Biochemist: The target is a Transposase IS200-like domain-containing protein from Bacteroidota: MNQHNRKTVRLKGYDYTSVGRYFVTIVTRDRLRLFGKIVDGEMVLNEFGEIAANEWENTMELRDNVSLGAYMIMPDHMHFLVHIDQQQEQKQFTPEELEKRAGAVAGKHMNKPGSLGAIVRGYKGAVTRQVLETIKAEMDLPNLQSLELIKICDALANEKTIWVRNYNEAIIKTEQHYENVTKYINDNPRKWDEQLKAKLKL

The starting nanobody, numbered sequentially along its chain, is: QVQLVESGGGLVRPGGSLRLSCAASGSTLILGAMGWYRQAPGKQRELVARILRAGITYYADSVKGRFTISRDNAKNAVYLQMNSLKPEDTAVYYCNAKEGVLSDEGYWGQGTQVTVSS

Folding the sequences together gives this model.
């Protein structure tokens, strides 16, 4: 279990299905650099990074009430702007359907369809499945000698997730805040590279 | 040293089908992700379809349901079955392959022309 205070900054009782704009951050377990590397201030995606990018782009196809702002996939984390553009009508469920949903999410928070939580959880699950499938296939192939792949396979071979639990989010209340977050997201690879180069110089 | 060679392009009427093939030579190792990109005159090269070594596939929205990508890992070959072709599919199609799953290095073919015209 991560020992940092990982209790979400989510406001208790806040309805995350509200129309609005959200800044979201998710992080790989153990800060594993799964998705690629920064070269000369640019993010260069590996195959896992391609999975992460494609699944994020697919979020619009999977959810009618969502559109995407800026996003950035970093080697060990990701930032997204997510727009919930229309409040979805609540579906009427039979008592039997409600009982199945409650049982199916034992040990987890039940998310309303179209909520931020549902969007993020669905995305994380889709990426996890594909990354772990790729890792299993690599372990079955003869003689692939990437030291980086071996380290990742060792770290994840028996794991069911690639992520730190939950996610961080901030509600974007003003246009200036939105612009600042957009710039932060787009500048992330350059700032990573600058920080790394400054550290190595020391 | 790794060379990718595309084949199977040509001229076809709208609604027709073509199957593109790309074979790698110069490597005994199984390559990573493989895929097809295309470039029409005056336009940027765009992704058409991609297939990971484990068989996971991705498609551009404009080709979903019409194109199918597949691969043969023993041959280091990738294929694109193109059905229900439209004039806007006209382009030079390029094969791409990554050296390995985590590699940011890759190889490109020289391209094969696909023309969809009445």
């Amino acid at each position: 279990m991560n020992q940092h205070n990982r209790k979400t900054v989510r406001l208790k009782g806040y309805d995350y299905t509200s129309v609005g704009r959200y800044f979201v951050t998710i992080v790989t377990r153990d800060r594993l650099r799964l998705f690629g590397k920064i070269v000369d201030g640019e993010m260069v995606l590996n195959e896992f990074g391609e999975i992460a990018a494609n699944e994020w782009e697919n979020t619009m196809e999977l959810r009618d009430n969502v559109s995407l702002g800026a996003y950035m996939i970093m080697p060990d984390h990701m930032h997204f702007l997510v727009h919930i553009d229309q409040q979805q009508e609540q579906k009427q469920f039979t008592p039997e359907e409600l009982e199945k949903r409650a049982g199916a999410v034992a040990g987890k928070h039940m998310n309303k369809p179209g909520s931020l939580g549902a969007i993020v959880r669905g995305y994380k699950g889709a990426v996890t499945r594909q990354v772990l499938e790729t890792i299993k296939a690599e372990m079955d192939l003869p003689n692939l000698q990437s030291l980086e792949l071996i380290k990742i396979c060792d770290a994840l071979a028996n794991e069911k997730t690639i992520w730190v639990r939950n996610y961080n989010e901030a509600i974007i209340k003003t246009e200036q805040h939105y612009e600042n977050v957009t710039k932060y997201i787009n500048d992330n690879p350059r700032k990573w590279d600058e920080q790394l180069k400054a550290k190595l110089k020391l | 040293q790794v060379q990718l060679v595309e084949s199977g392009g040509g001229l076809v009427r709208p609604g027709g089908s073509l199957r593109l093939s790309c074979a790698a030579s110069g490597s005994t190792l199984i390559l990573g992700a493989m895929g097809w990109y295309r470039q029409a005159p005056g336009k940027q090269r765009e992704l058409v379809a991609r297939i990971l070594r484990a068989g996971i596939t991705y498609y551009a929205d404009s080709v979903k349901g019409r194109f199918t990508i597949s691969r043969d890992n023993a041959k280091n070959a990738v294929y694109l079955q193109m059905n229900s072709l439209k004039p806007e599919d006209t382009a030079v199609y390029y094969c791409n392959a990554k050296e390995g799953v985590l590699s940011d290095e890759g190889y490109w073919g020289q391209g094969t022309q696909v023309t969809v015209s009445s």

All structures and binding effects here are computed predictions, not experimental measurements.

The first variant carries p.Ile30Leu in CDR1 and p.Asp104Glu in CDR3. What do the original residues touch?

Structural biologist: Ile30 grazes the target's Leu141, while Asp104 lies against target Val44 and forms a salt bridge with Lys37. The variant is expected to be a stronger binder and becomes the template. Both replacements keep those contacts, and the binder's Val101 gains target Thr134. Longer glutamate may reach the lysine more comfortably, but neither mutation is tested alone.

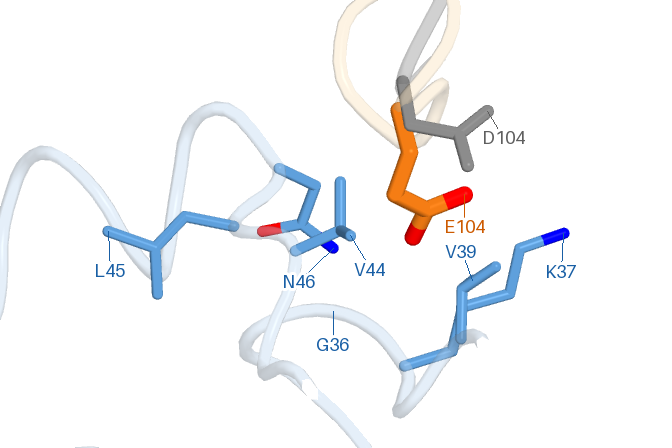
The p.Asp104Glu site near target Lys37 and Val44, with the old side chain gray, the new one orange and target residues blue. Here and below, any dashes link polar atoms that lie close in one sampled model; the text follows the consensus of the predictions, so the two can differ.

Biochemist: What about p.Val101Leu with p.Leu102Asp in CDR3?

Structural biologist: Val101 makes a backbone hydrogen bond with target Glu47 and contacts Phe48, Thr134 and Glu138. Leu102 rests on target Phe48, Glu148, Leu149 and Ile152. The predicted effect is negative, and no reliable pose emerges. Aspartate probably suits this oily patch poorly, especially beside a target glutamate.

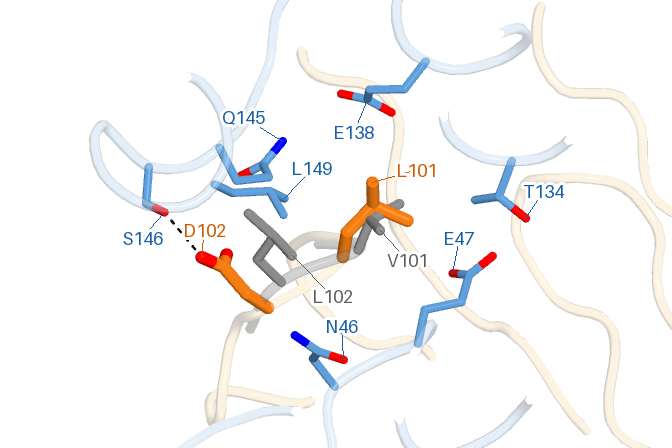
Mutations p.Val101Leu and p.Leu102Asp near target Glu47, Thr134 and Leu149.

Biochemist: And p.Leu52Val in CDR2 with p.Glu104Arg?

Structural biologist: Leu52 sits against target Glu47 and Ile51, and Glu104 pairs with target Lys37. This is predicted to impair binding severely, leaving the placement uncertain. Arginine would face a like charge, and valine may be too short to replace leucine.

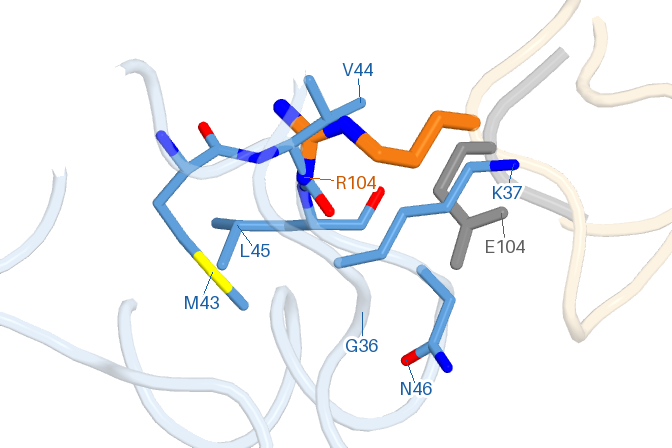
Mutation p.Glu104Arg near target Lys37 and Val44, overlaid on the template's pose.

Biochemist: How does p.Leu52Glu with p.Leu102Gln fare?

Structural biologist: These leucines cover target Glu47 and Ile51, and the patch around target Phe48, respectively. The variant is expected to be a much weaker binder, with no dependable pose. Both swaps sacrifice hydrophobic surface, and Glu52 might also repel the target's Glu47.

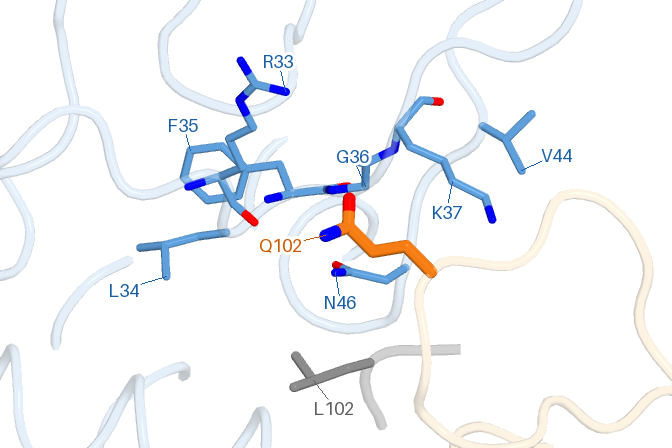
Mutation p.Leu102Gln overlaid on the template's pose, with target Phe35, Lys37 and Asn46.

Biochemist: Next come p.Leu52Ile and p.Ile56Arg, both in CDR2.

Structural biologist: Leu52 contacts target Glu47 and Ile51, and Ile56 leans on target Gln130. The predicted effect is strongly negative, and the complex cannot be modelled with confidence. Isoleucine branches nearer the backbone than leucine, which could spoil the fit, but the long, charged Arg56 could equally be responsible.

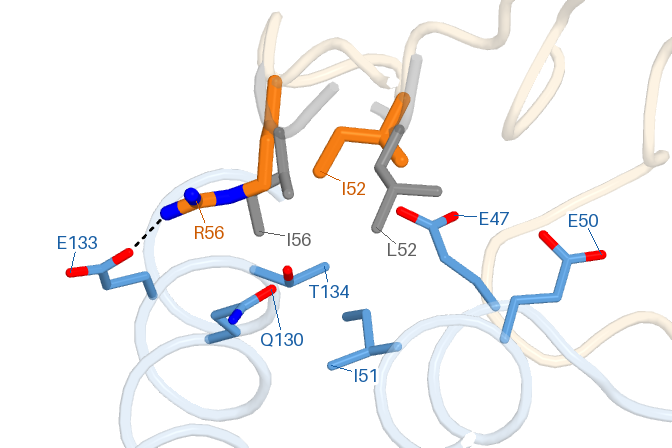
Mutations p.Leu52Ile and p.Ile56Arg near target Glu47, Ile51 and Gln130.

Biochemist: What happens with p.Val101Ile and p.Leu102Val?

Structural biologist: The old residues flank target Phe48, with Val101 also bonded to the backbone of target Glu47. The pair is predicted to improve binding and is carried forward. Ile101 keeps that bond and its contacts with target Phe48 and Glu138. Val102 gains target Asn46 and loses Ile152. Staying hydrophobic while redistributing bulk may help the loop fit.

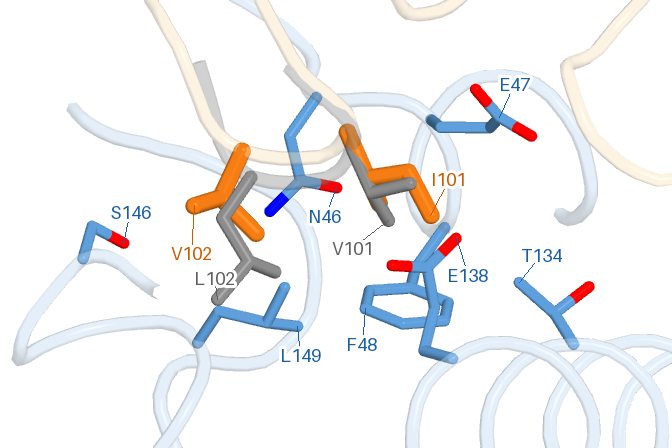
Mutations p.Val101Ile and p.Leu102Val near target Asn46, Phe48 and Leu149.

Biochemist: Then p.Leu30Ser, together with p.Val102Leu?

Structural biologist: Leu30 only brushes target Leu141, while Val102 contacts target Asn46, Phe48, Glu148 and Leu149. This variant is expected to be a stronger binder and is the new template. The pose shifts: Leu102 keeps target Asn46 and Phe48 and hydrogen-bonds through its backbone to Glu47, and the binder's Leu52 reaches target Thr134. Ser30 remains peripheral, so a hydrophobic side chain seems unnecessary there.

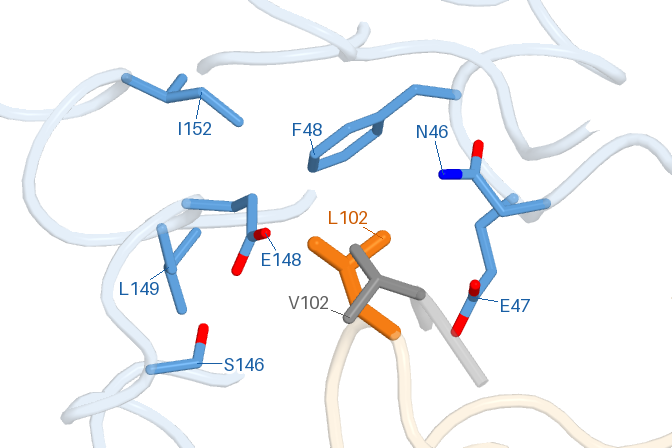
Mutation p.Val102Leu near target Asn46, Glu47 and Phe48.

Biochemist: What about two glycines, with p.Gly32Ile in CDR1 and p.Gly100Ser in CDR3?

Structural biologist: Both lie at the fringe of target Glu138 and Leu141, and Gly100 also skims Glu47 and Asn143. The predicted effect is very negative, with no trustworthy pose. Glycine fits tight spaces and unusual backbone turns, so either side chain could crowd or distort its loop.

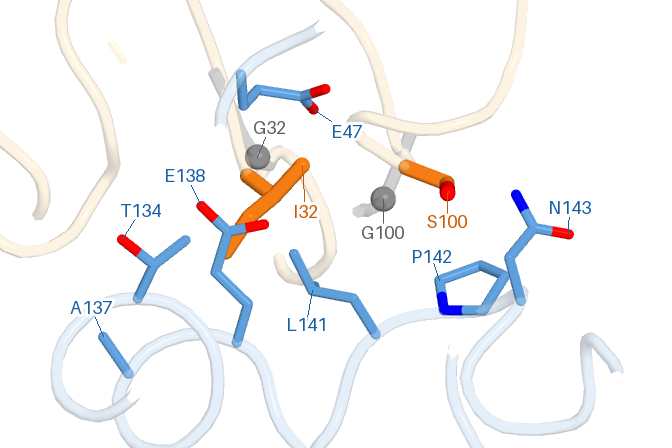
Mutations p.Gly32Ile and p.Gly100Ser overlaid on the template's pose, near target Glu138, Leu141 and Asn143.

Biochemist: And p.Leu31Asn in CDR1 with p.Ile56Val?

Structural biologist: Leu31 hardly meets target Leu141, whereas Ile56 now nestles against target Ile51 and Gln130. These are predicted to impair binding greatly, and the pose is unresolved. Valine offers less packing surface, and polar Asn31 might unsettle CDR1.

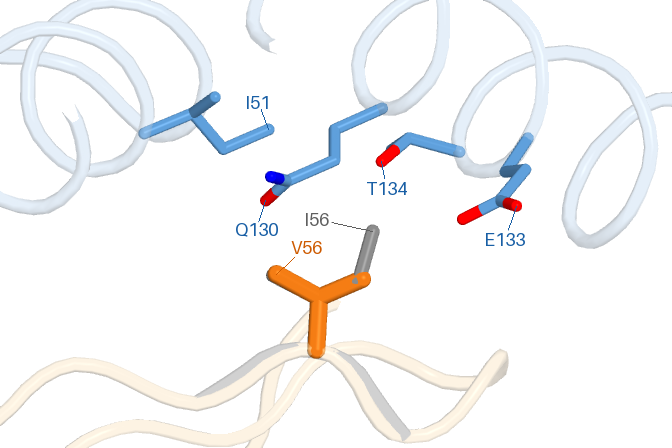
Mutation p.Ile56Val overlaid on the template's pose, near target Ile51 and Gln130.

Biochemist: How about p.Tyr58Arg in CDR2 with p.Ile101Val?

Structural biologist: Tyr58 lies on target Glu50, and Ile101 sits among target Phe48, Thr134, Ile135, Glu138 and Leu149. The variant is expected to be a far weaker binder. In a shifted pose, Arg58 forms a salt bridge with target Glu57, while Val101 loses target Phe48, Ile135 and Leu149. The new charge pair apparently cannot repay the lost packing.

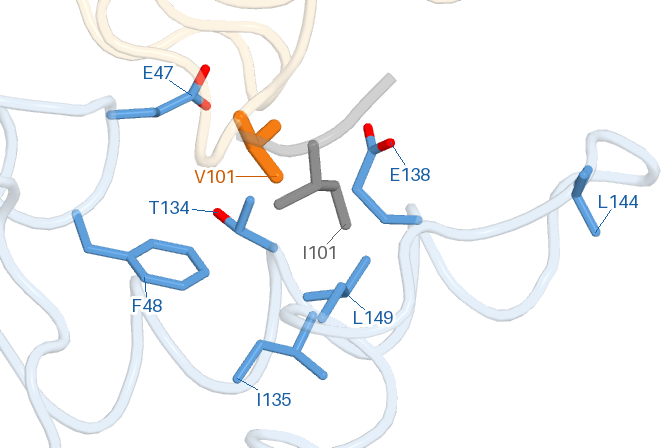
Mutation p.Ile101Val near target Phe48, Ile135 and Leu149.

Biochemist: What do p.Arg53Leu and p.Ile56Pro do in CDR2?

Structural biologist: Arg53 contacts target Glu138 and Leu141 and pairs with Asp140, while Ile56 covers target Ile51 and Gln130. The predicted effect is negative. The binder moves, Leu53 settles against target Ala137 and Glu138, and Pro56 only grazes target Gln130. Losing both a salt bridge and hydrophobic contact plausibly explains it.

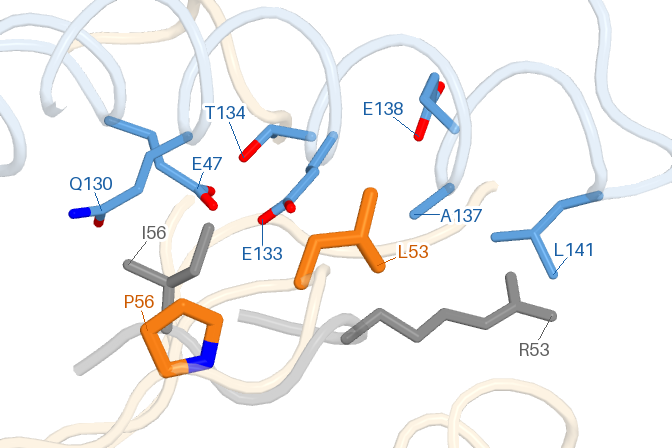
Mutations p.Arg53Leu and p.Ile56Pro near target Gln130, Ala137 and Glu138.

Biochemist: Next is p.Thr57Lys in CDR2 with p.Ile101Met.

Structural biologist: Thr57 has only passing contact with target Asn54, while Ile101 occupies the hollow by target Phe48 and Leu149. A much weaker binder is expected, without a credible pose. Flexible methionine may fill that space less well than a compact, branched residue, although Lys57 could contribute.

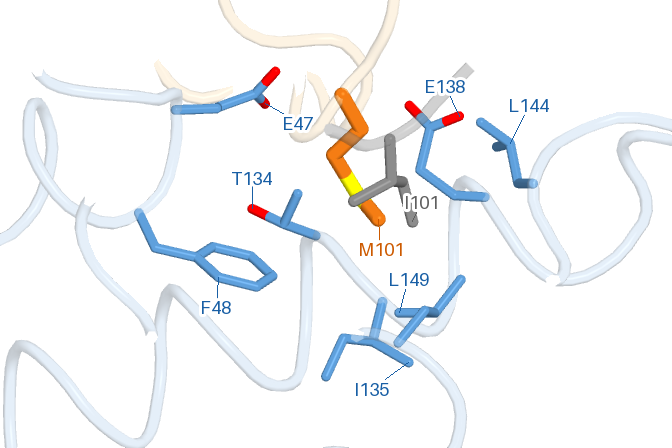
Mutation p.Ile101Met near target Phe48, Thr134 and Leu149.

Biochemist: And p.Arg53Gly with p.Tyr58Arg?

Structural biologist: Arg53 engages target Glu138, Asp140 and Leu141, and Tyr58 rests on target Glu50. The combination is predicted to impair binding sharply. The pose changes, Gly53 holds no lasting contact, and Arg58 merely brushes target Asn54. Even on this acidic surface, an arginine seems useful only where it is well placed.

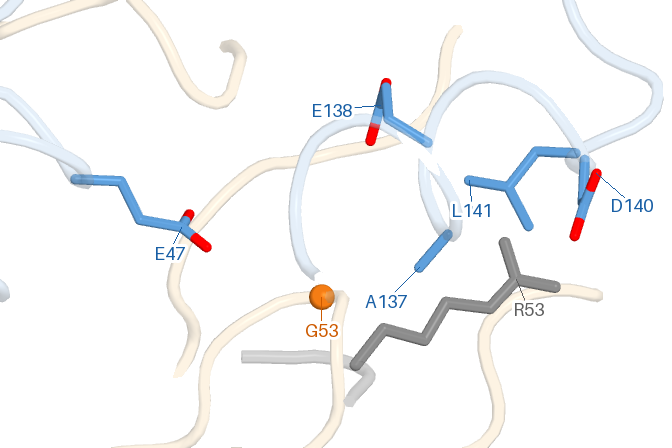
Mutation p.Arg53Gly near target Glu138, Asp140 and Leu141.

Biochemist: What about p.Ile56Leu with p.Glu104Thr?

Structural biologist: Ile56 touches target Ile51 and Gln130, and Glu104 has its salt bridge to target Lys37. The predicted effect is markedly negative. As the binder shifts, Leu56 trades target Gln130 for Asn54. Thr104 lies against target Lys37 and Val44 but has no charge to pair, which may account for some of the loss.

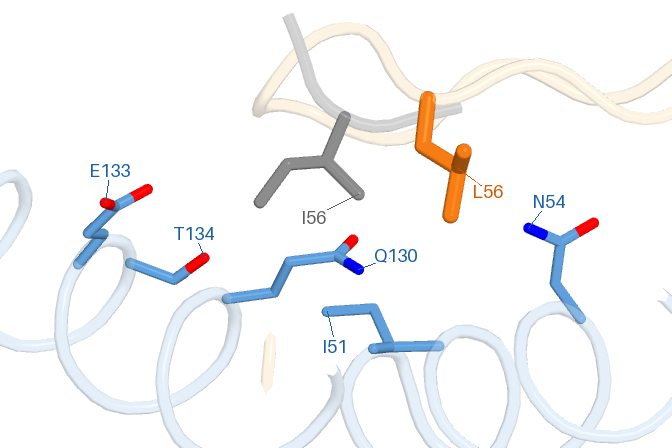
Mutation p.Ile56Leu near target Ile51, Asn54 and Gln130.

Biochemist: How do p.Arg50Pro and p.Leu52Asp fare in CDR2?

Structural biologist: Arg50 forms a salt bridge with target Glu50, and Leu52 contacts target Glu47, Ile51 and Thr134. The variant is expected to be a far weaker binder, and no convincing pose appears. Proline removes the charge pair and may disturb the strand, while aspartate brings negative charge toward the target's glutamates.

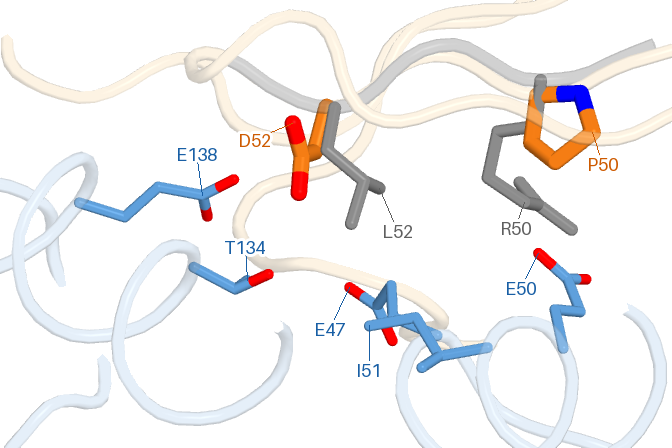
Mutations p.Arg50Pro and p.Leu52Asp overlaid on the template's pose, near target Glu47, Glu50 and Ile51.

Biochemist: And p.Gly32Asn with p.Arg50Gly?

Structural biologist: Gly32 skims target Glu138 and Leu141, and Arg50 pairs with target Glu50. These are predicted to impair binding heavily, with the placement left in doubt. Loss of that salt bridge is again a likely cause, and asparagine may be too large for position 32.

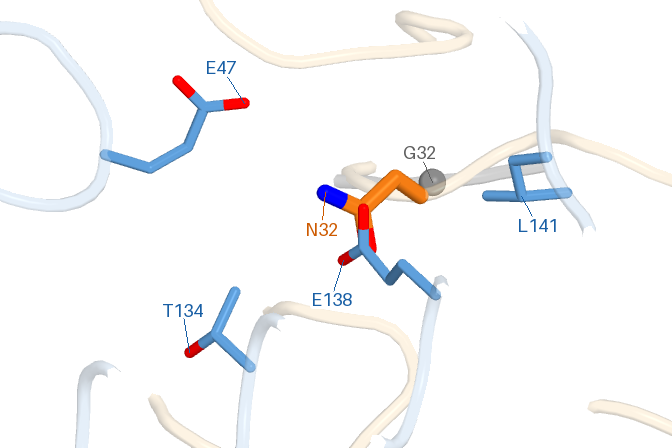
Mutation p.Gly32Asn overlaid on the template's pose, near target Glu138 and Leu141.

Biochemist: What about p.Leu31Phe with p.Gly32Ala?

Structural biologist: Both old residues lightly touch target Leu141, and Gly32 also Glu138. The predicted effect is positive, so this becomes the template. Phe31 makes no stable target contact and Ala32 just grazes target Glu138, so their own contacts do not explain it. In CDR3, Ile101 gains a backbone hydrogen bond to target Ser146, and Leu102 regains target Glu148 and Leu149. The benefit may be indirect, through loop shape.

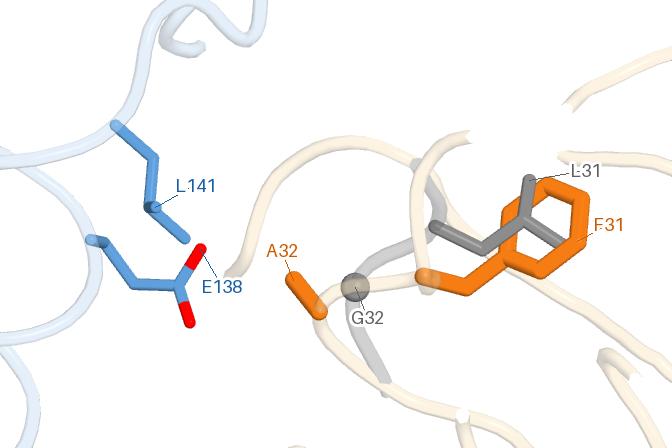
Mutations p.Leu31Phe and p.Gly32Ala near target Glu138 and Leu141.

Biochemist: And p.Thr57Glu with p.Glu104Arg?

Structural biologist: Thr57 sits at the edge of target Asn54, while Glu104 pairs with target Lys37. This is expected to be a much weaker binder, with no reliable pose. Arg104 would again confront the lysine, and Glu57 adds negative charge near an acidic helix.

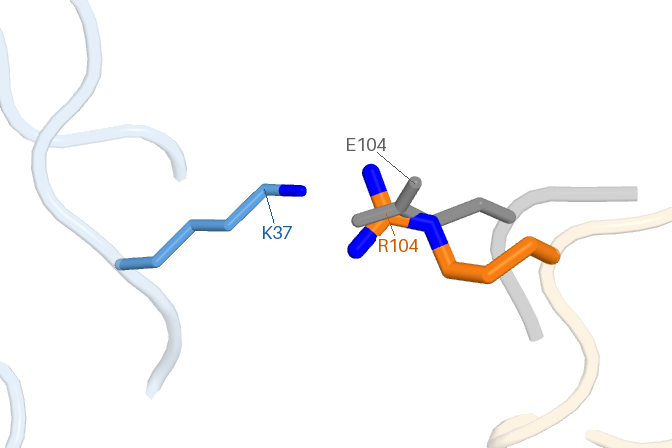
Mutation p.Glu104Arg overlaid on the template's pose, near target Lys37.

Biochemist: Which design comes out best overall?

Structural biologist: The template carrying p.Ile30Ser, p.Leu31Phe, p.Gly32Ala, p.Val101Ile and p.Asp104Glu relative to the start. It is expected to be a much stronger binder than the starting nanobody, although confidence in its modelled interface is only moderate.

Its sequence is: QVQLVESGGGLVRPGGSLRLSCAASGSTLSFAAMGWYRQAPGKQRELVARILRAGITYYADSVKGRFTISRDNAKNAVYLQMNSLKPEDTAVYYCNAKEGILSEEGYWGQGTQVTVSS

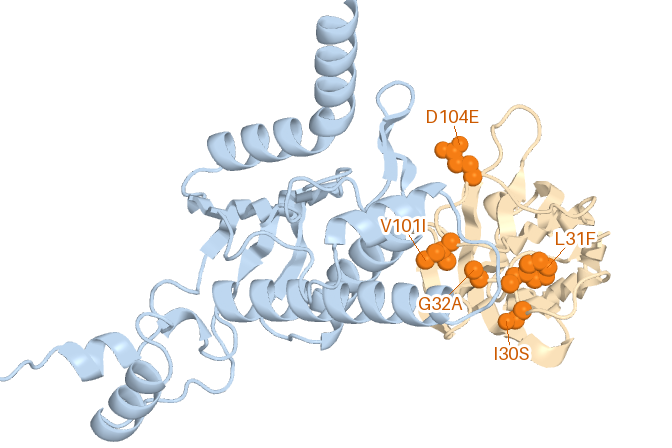
The final complex, with the target pale blue, the binder pale orange and side chains that differ from the start as orange spheres.

Biochemist: So what does this target want from a binder?

Structural biologist: The predictions favor branched hydrophobic residues in CDR3: Ile101 against target Thr134, Glu138 and Leu149, and Leu102 over target Phe48 and Leu149, with valine also tolerated at 102. In CDR2 they favor keeping Leu52 against target Glu47, Ile56 against target Ile51 and Gln130, and Tyr58 against target Glu50.

Around that packing, they favor complementary charges. The binder's Arg50, Arg53 and Lys98 meet target Glu50, Glu138 and Glu47, respectively, while position 104 suits an acid facing target Lys37. In CDR1, the best design has a small residue at 32 and a hydrophobic one at 31.

The predictions disfavor polar or acidic side chains at 52 and 102, arginine at 58 or 104, anything much larger than alanine at 32, and removing the arginines at 50 and 53. Even conservative swaps at 52 and 56 appear only in variants predicted to be weaker. Because every variant pairs mutations, these preferences for individual positions remain inferences.